Stepwise changes to an antibody Fv directed at a bacterial DUF4911 domain-containing protein

The target was a bacterial DUF4911 domain-containing protein, with the sequence: MRMDTITYRGIVDGSQIGYLNSIIDSYDGIAAVRTMDGPAGVIELWIAPEFEELVNTIIRDIADEIGLQSYYKASSRLSD

The starting Fv, numbered sequentially along each chain, was: VH: EVQLQESGPSLVKPSQTLSLTCSVTGDSRKSGLINWIRKFPGNKLEYMGYITYGGSTSYSPSLKSRISITRDTSKNQHYLQLNSVTSEDTATYYCASLRAPLDDYENYWGQGTTLTVSS VL: DIVMTQSHKFMSTSVGHRVSITCKASQDLDGAFAWYQQKPGQSPKLLIYWIEKRHTGVPDRFTGSGSGTDFTLTISNVQSEDLADYFCQQFLGYVYTFGGGTKLEIK

Here is the predicted structure of the unmutated complex.
């Protein structure tokens, strides 16, 4: 069975993507951060369904540090 | 409550540099994700670009060669420069805090300042 | 760039009537769509975001609808104070774009 994830799309400060990734990775297995356009700060979060609310809480808590411009649930991945 | 105010000259000659300031007051928020938007005399709106709290910028492709957005966090001010202006740059210029986190859309606009490019 | 097209530059109606303003995007927006109202001498005011959510203080006679690339702002029971320019906007990418605007006139 293919692993199911929920996709969120966001735009952040590109210089802070590494910081965002380190924060998400510290929670072992809750989500993966994918960089779609590094200079533009375009990212996706591929979130394990049971952790959707936790990940969204984390994003809200660090929004200022990562320069969050947008963040929303997407119907499909940009890489589709 | 966040308040934004644009300031700068009302008249600039062709080929010169347009320089505008956005002053942010009324909110203790630390994130200064500030956008610049302009409205042309024909009522069209054009998104110009933004600067983040960390100083990263993104510009509209049509303006990328001429635009610079900078900031001074100690003064809570943000600056727009547009080089080599022509009469096509005549517009009302707005700074705005536009952010769409999750299901929200933070949306604060300055009052706008009209700048004319005329020889 | 994502092109936002409002096919009607002008629309005219009367107090108490219903009017619908349309906007078409050049690609699917995943719901990252908003409507703005701009009255003469004022800054743009957010009306609707995420296609159908009314911003705080916006009367319920303003409703947004649509999906994918086609979006509609419906104003029911039009009031004289609804005289304004109406703009659609996408906020899917890092560079936002706006529609050309529709000027609503109240006769």
């Amino acid at each position: 069975m293919r692993m199911d994830t929920i996709t969120y799309r966001g735009i952040v400060d590109g210089s802070q993507i590494g910081y965002l990734n380190s924060i998400i990775d510290s929670y072992d297995g809750i989500a993966a951060v994918r960089t779609m356009d590094g200079p533009a700060g375009v990212i996706e979060l591929w979130i394990a369904p049971e952790f959707e609310e936790l990940v969204n809480t984390i994003i809200r808590d660090i929004a200022d540090e990562i320069g969050l411009q947008s963040y929303y649930k997407a119907s499909s991945r940009l890489s589709d | 409550e966040v308040q934004l105010q644009e300031s700068g000259p009302s008249l600039v000659k062709p080929s010169q540099t347009l320089s505008l300031t956005c002053s942010v007051t009324g909110d203790s928020r630390k994130s200064g994700l500030i956008n610049w938007i302009r409205k042309f005399p024909g009522n069209k709106l054009e998104y110009m670009g933004y600067i983040t709290y960390g100083g990263s910028t993104s510009y509209s492709p049509s303006l990328k060669s001429r635009i610079s957005i900078t900031r001074d966090t100690s003064k809570n001010q943000h600056y727009l420069q547009l080089n080599s202006v022509t009469s096509e740059d005549t517009a009302t210029y707005y700074c705005a805090s536009l952010r769409a986190p999750l299901d929200d859309y933070e949306n604060y606009w300055g009052q706008g300042t009209t700048l004319t490019v005329s020889s | 760039d994502i092109v936002m097209t409002q096919s009607h530059k002008f629309m005219s109606t009367s107090v108490g009537h219903r009017v619908s303003i349309t906007c078409k995007a050049s690609q699917d927006l995943d719901g990252a769509f908003a409507w703005y109202q701009q009255k003469p001498g004022q800054s743009p005011k957010l009306l609707i975001y995420w296609i159908e959510k009314r911003h705080t203080g916006v009367p319920d006679r303003f409703t947004g609808s649509g999906s994918g690339t086609d979006f509609t702002l419906t104003i029911s029971n039009v009031q004289s104070e609804d005289l304004a320019d109406y703009f659609c906007q996408q906020f899917l990418g890092y560079v936002y774009t706006f529609g050309g605007g529709t000027k609503l006139e109240i006769k």

All structures and binding outcomes here are computed predictions, with no experimental measurements behind them.

The first design had aspartate in place of VH Tyr50, a CDR-H2 residue that lay against target Gln69. Predicted binding was improved, and this became the baseline. Asp50 only grazed Gln69, so no new contact explained the gain, although removing the ring may have relieved crowding.

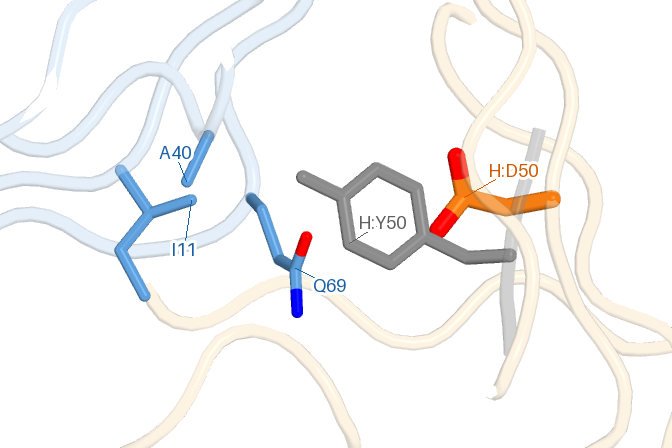
Aspartate in place of VH Tyr50, with the old side chain gray, the new one orange, and target Ile11, Ala40 and Gln69 blue. Each close-up shows one of several predicted models, with close polar atoms joined by dashes; the text follows the consensus of the predictions, so the two can differ.

Next came arginine in place of VL Tyr94, in CDR-L3. The tyrosine had rested on target Ile11 and Ala40 and hydrogen-bonded to Gln69 through its backbone. The result was a predicted gain, and the change was kept. Arg94 gave up the two nonpolar contacts but retained the backbone bond, leaned on Gln69 and formed another hydrogen bond to it. A flexible donor probably suited this glutamine better than a rigid ring.

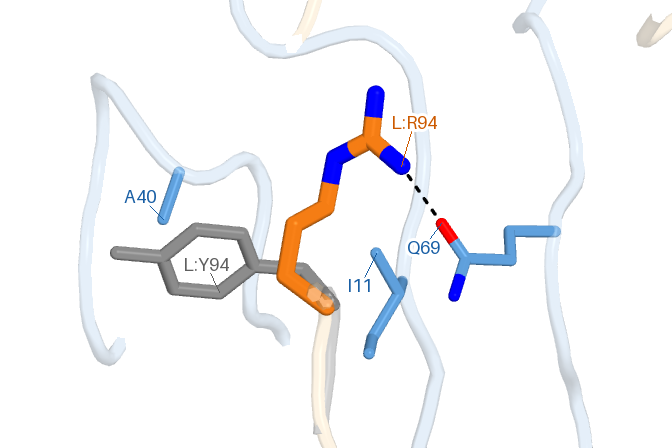
Arginine in place of VL Tyr94, with target Ile11, Ala40 and Gln69.

Arginine was then tried in place of VH Ala100, a CDR-H3 residue that touched target Ser70 and paired backbone to backbone with strand residues Gln69 and Tyr71. The design ranked far worse and was dropped. Arg100 kept those contacts, but VL Gly93 and Arg94 each lost a hydrogen bond to Gln69, and VH Tyr53 left target Asp64. A long, charged side chain here apparently unsettled the surrounding loops.

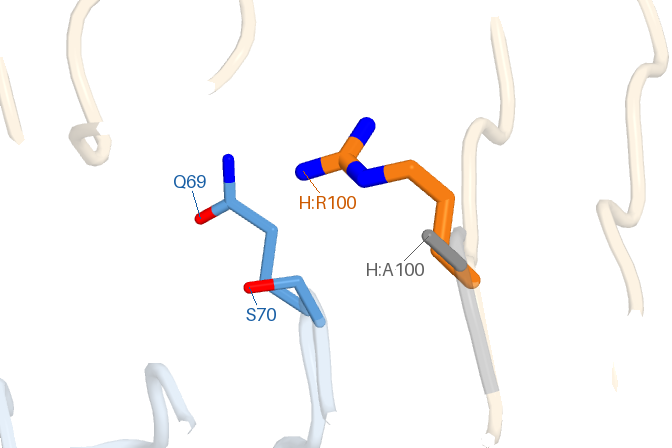
Arginine in place of VH Ala100, with target Gln69 and Ser70.

Another design had aspartate in place of VL Gly31, which made no persistent target contact from CDR-L1. Predicted binding was reduced, so glycine stayed. Asp31 merely brushed target Arg77; VL Asp30 picked up target Leu78, while VH Leu102 lost target Tyr8. The added charge formed no salt bridge, and may have shifted the fit.

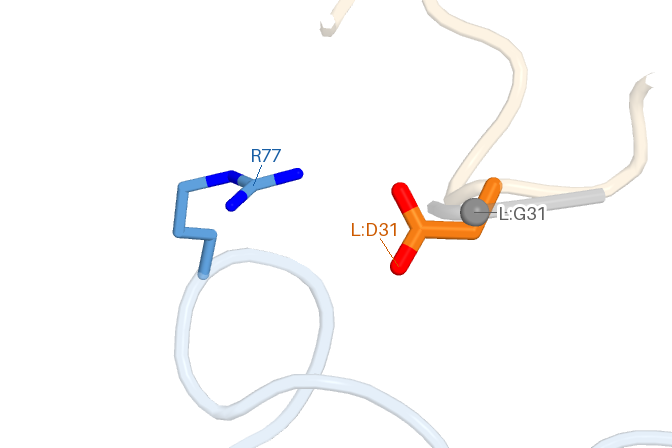
Aspartate in place of VL Gly31, with target Arg77.

Four changes were then combined: tryptophan in place of VH Tyr53, lysine in place of VH Ala100, tyrosine in place of VL Asp30 and lysine in place of VL Arg94. The old residues had, respectively, touched target Asp64, paired with the target strand, formed a salt bridge with target Arg9 and bonded to Gln69. A large predicted loss followed, and the set was discarded. No reliable binding arrangement emerged. Lys100 resembled the earlier arginine in length and charge, but no single change could be blamed.

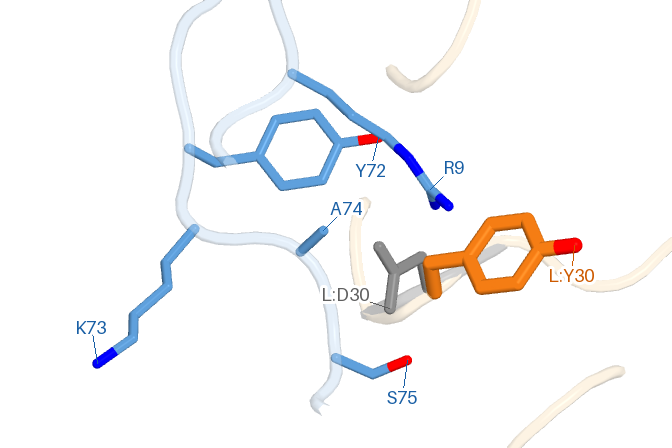
Tyrosine in place of VL Asp30, overlaid on the baseline pose, with target Arg9, Tyr72, Lys73, Ala74 and Ser75.

The next design had arginine in place of VH Gly54, a CDR-H2 residue without a lasting target contact. Predicted binding was essentially unchanged, and the baseline stood. Arg54 reached target Gln16 and formed a salt bridge with Glu65, while VL Arg94 gained bonds to the backbone of target Val12 and Ala40. Such polar contacts may only have repaid the cost of displacing water.

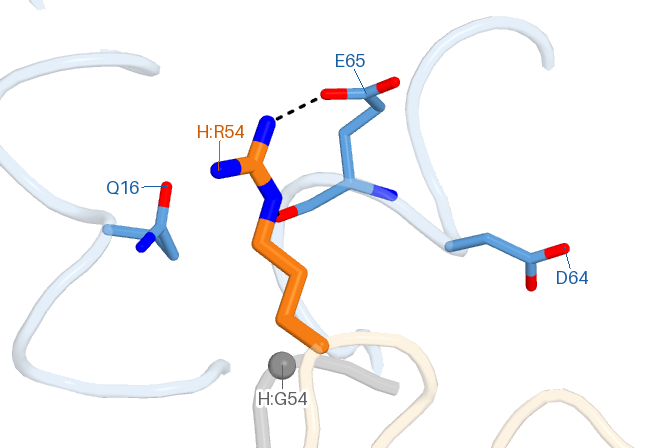
Arginine in place of VH Gly54, with target Gln16, Asp64 and Glu65.

Phenylalanine was tested in place of VH Tyr53, which lay on Asp64 in a target helix. The design ranked about level and was not adopted. Phe53 made the same contact, suggesting that the hydroxyl contributed little.

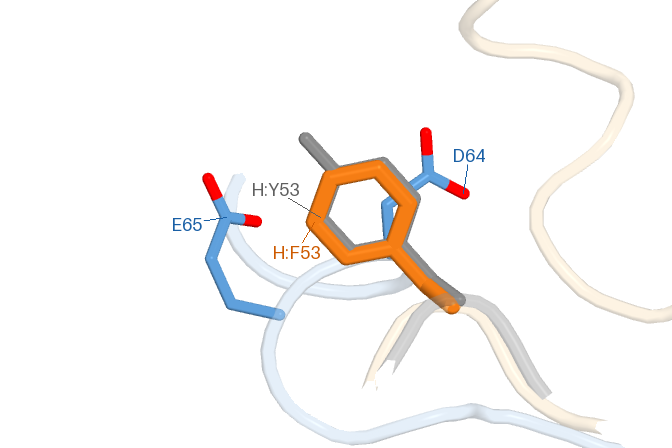
Phenylalanine in place of VH Tyr53, with target Asp64 and Glu65.

Lysine went in place of VH Leu98, a CDR-H3 residue that scarcely reached target Gln69. Predicted binding was sharply reduced, and leucine was retained. The complex could not be modelled with confidence. So slight a contact did not explain the loss; the leucine may instead have supported the loop's shape.

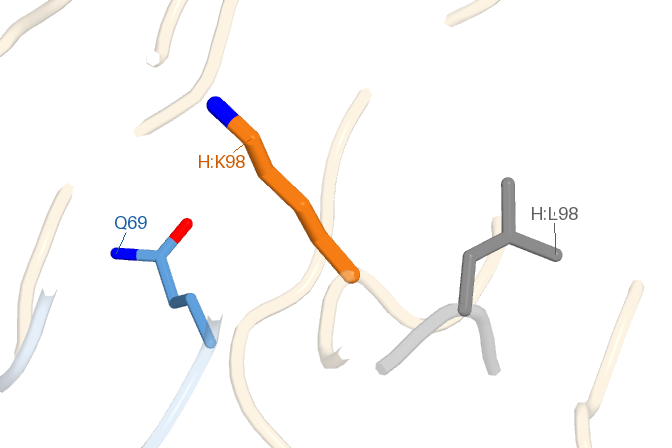
Lysine in place of VH Leu98, with target Gln69.

A further design had leucine in place of VL Tyr96, whose ring pressed on target Gln69 from CDR-L3. There was no clear predicted gain or loss, and tyrosine stayed. Leu96 hardly met Gln69, and VL Arg94 lost its extra hydrogen bond there. Neither contact seemed essential, so that bond alone may not have explained the earlier gain from arginine.

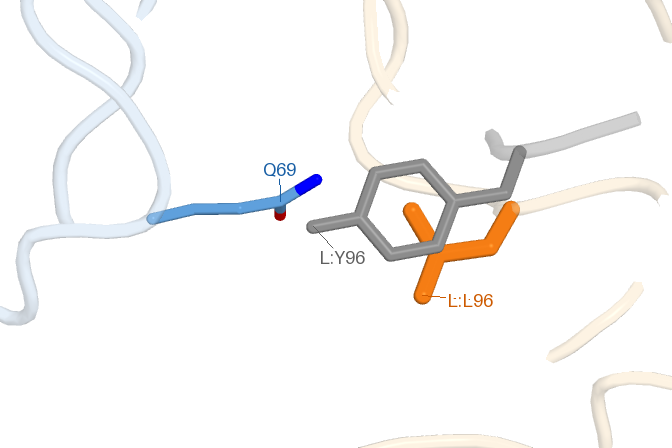
Leucine in place of VL Tyr96, with target Gln69.

Phenylalanine was then put in place of VL Leu92, which in the baseline only skimmed target Ile11 and Tyr72. This design ranked better and became the baseline. Phe92 settled against target Arg9, probably because a broad aromatic face makes a good partner for arginine's long chain and flat, charged tip.

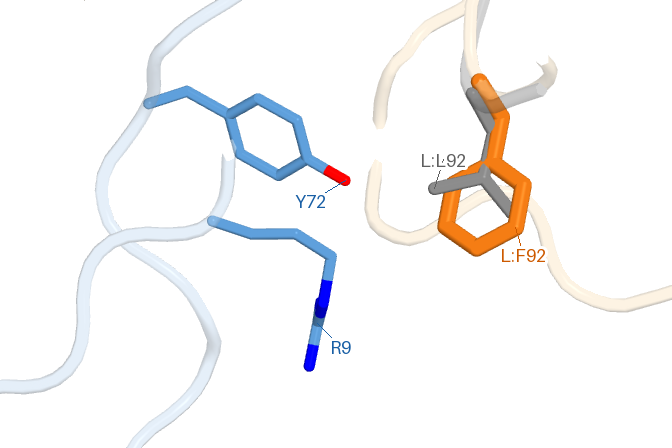
Phenylalanine in place of VL Leu92, with target Arg9 and Tyr72.

The following design combined glutamine in place of VH Tyr53, threonine in place of VH Leu98, isoleucine in place of VL Phe92 and arginine in place of VL Gly93. The old residues had, in order, touched target Asp64, grazed Gln69, rested on Arg9 and bonded through the backbone to Gln69. It ranked far worse and was set aside. No dependable pose was found. Losing Leu98, the Phe92 ring or the flexibility of Gly93 could each have mattered, but the effects were inseparable.

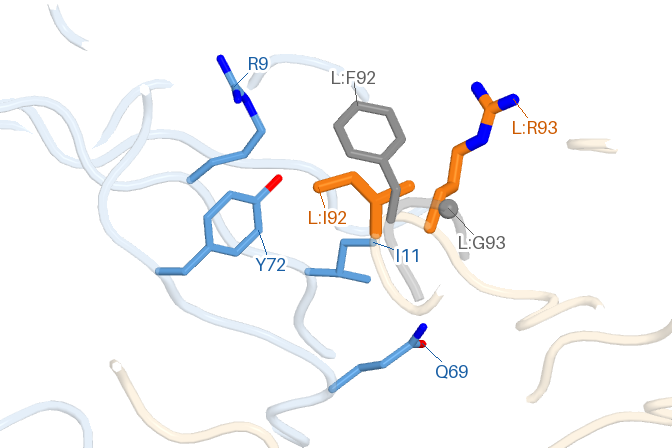
Isoleucine in place of VL Phe92 and arginine in place of VL Gly93, overlaid on the baseline pose, with target Arg9, Ile11, Gln69 and Tyr72.

Another combination had asparagine in place of VH Leu33, arginine in place of VH Gly54, methionine in place of VH Pro101 and glutamate in place of VL Asp30. Leu33 had touched target Gln69, Gly54 had no regular partner, Pro101 had brushed Leu68 and Tyr71, and Asp30 now lay on Tyr72. Predicted binding was improved, and all four were carried forward. Asn33 hydrogen-bonded to the backbone of target Gly67, Arg54 again met Gln16 and Glu65, Met101 nestled against Ile59, Arg60 and Tyr71, and Glu30 just reached Arg9. VH Tyr53 gained target Glu65, and VH Arg99 gained target Ala63 and a bond to the Leu68 backbone, while VL Arg94 stopped leaning on Gln69. Methionine plausibly filled a greasy space between helix and strand, but credit belonged to the set, and Arg54 alone had been neutral.

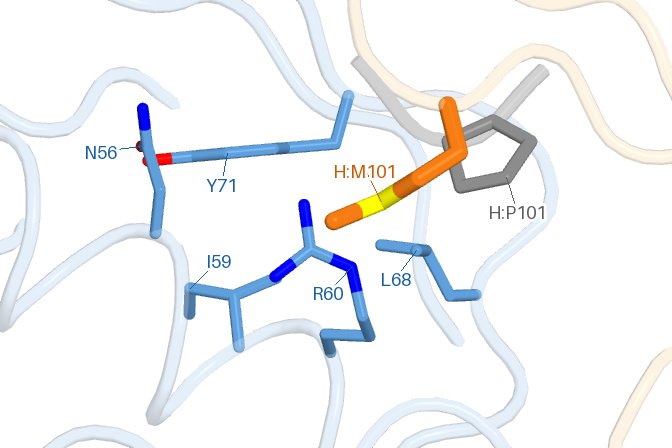
Methionine in place of VH Pro101, with target Asn56, Ile59, Arg60, Leu68 and Tyr71.

Leucine was next tried in place of VH Tyr53, now touching target Asp64 and Glu65. Predicted binding held steady, and the baseline remained. Leu53 contacted only Asp64, implying that the ring was dispensable.

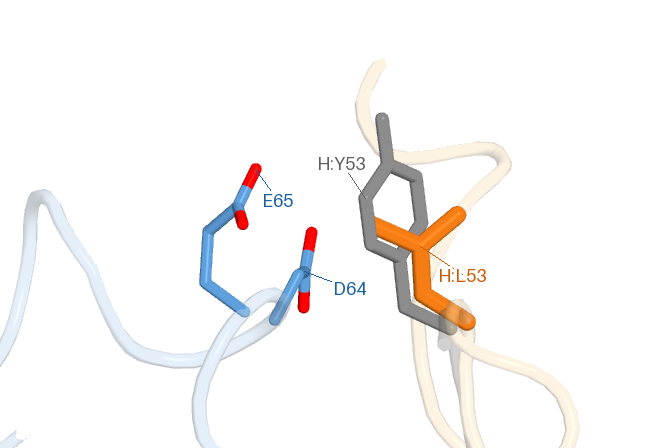
Leucine in place of VH Tyr53, with target Asp64 and Glu65.

Isoleucine was also tested in place of VH Tyr53, against the same two target residues. It ranked about equally and was not kept. Ile53 likewise retained only Asp64, so the position appeared to accept varied nonpolar shapes.

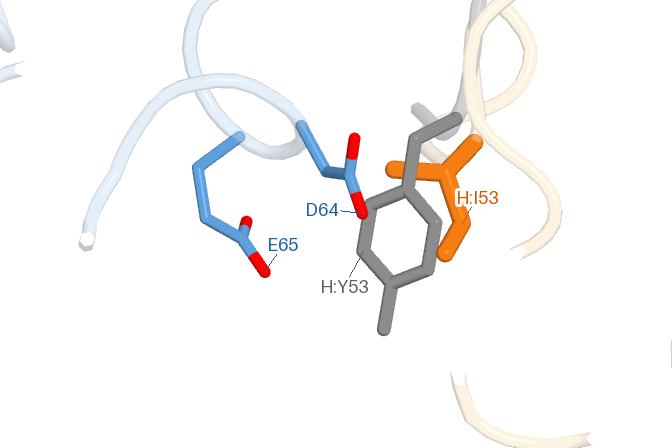
Isoleucine in place of VH Tyr53, with target Asp64 and Glu65.

Leucine then went in place of VH Ala100, still touching target Ser70 and paired with Gln69 and Tyr71. Predicted binding was about the same, and alanine stayed. Leu100 preserved these contacts and added target Tyr72; VL Arg94 gained target Ile11, but VH Arg54 lost its salt bridge. Moderate bulk was evidently tolerated, pointing to charge or greater length as arginine's problem here.

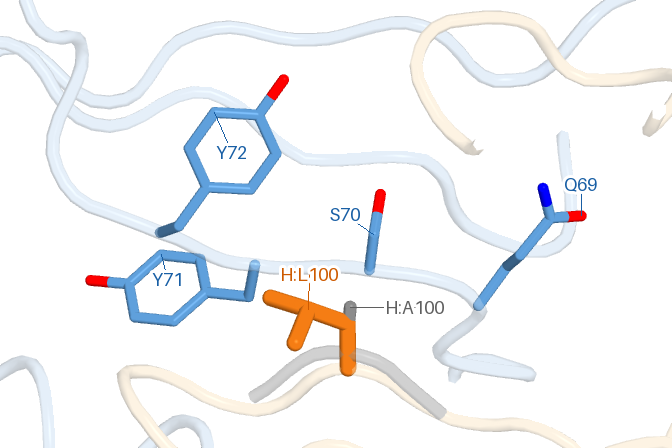
Leucine in place of VH Ala100, with target Gln69, Ser70, Tyr71 and Tyr72.

Lysine was tried on its own in place of VL Arg94, which touched target Ala40 and bonded to Gln69. The ranking hardly moved, and arginine was kept. Lys94 lost Ala40 but maintained the bonds to Gln69, suggesting that either long, basic donor served.

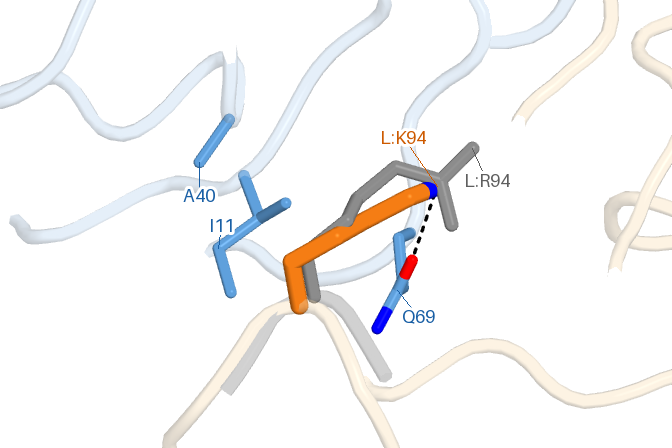
Lysine in place of VL Arg94, with target Ile11, Ala40 and Gln69.

The best design carried VH Asn33, Asp50, Arg54 and Met101 with VL Glu30, Phe92 and Arg94. It had a confidently modelled interface and a large predicted gain over the start. Its sequence was: VH: EVQLQESGPSLVKPSQTLSLTCSVTGDSRKSGNINWIRKFPGNKLEYMGDITYRGSTSYSPSLKSRISITRDTSKNQHYLQLNSVTSEDTATYYCASLRAMLDDYENYWGQGTTLTVSS VL: DIVMTQSHKFMSTSVGHRVSITCKASQDLEGAFAWYQQKPGQSPKLLIYWIEKRHTGVPDRFTGSGSGTDFTLTISNVQSEDLADYFCQQFFGRVYTFGGGTKLEIK

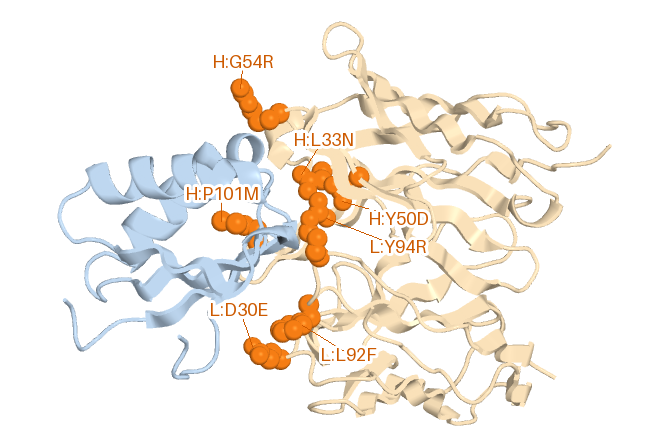
The final complex, with the target pale blue, the Fv pale orange and side chains differing from the start as orange spheres.

Overall, the predictions favored backbone pairing of VH Ala100 and Leu102 with the target strand at Gln69 to Tyr71, with alanine or leucine at VH 100. Around Gln69 they favored aspartate over tyrosine at VH 50 and arginine or lysine at VL 94. Aromatic residues suited target Arg9 and Tyr72, met by VL Phe92 and Trp50, while VH Arg99 supplied a countercharge for target Asp64. VH Met101 and Asn33 were favored as part of a set, and VH 53 accepted several hydrophobic residues. The predictions argued against arginine at VH 100, lysine in place of VH Leu98 and aspartate in place of VL Gly31, and an added salt bridge to target Glu65 was not enough by itself.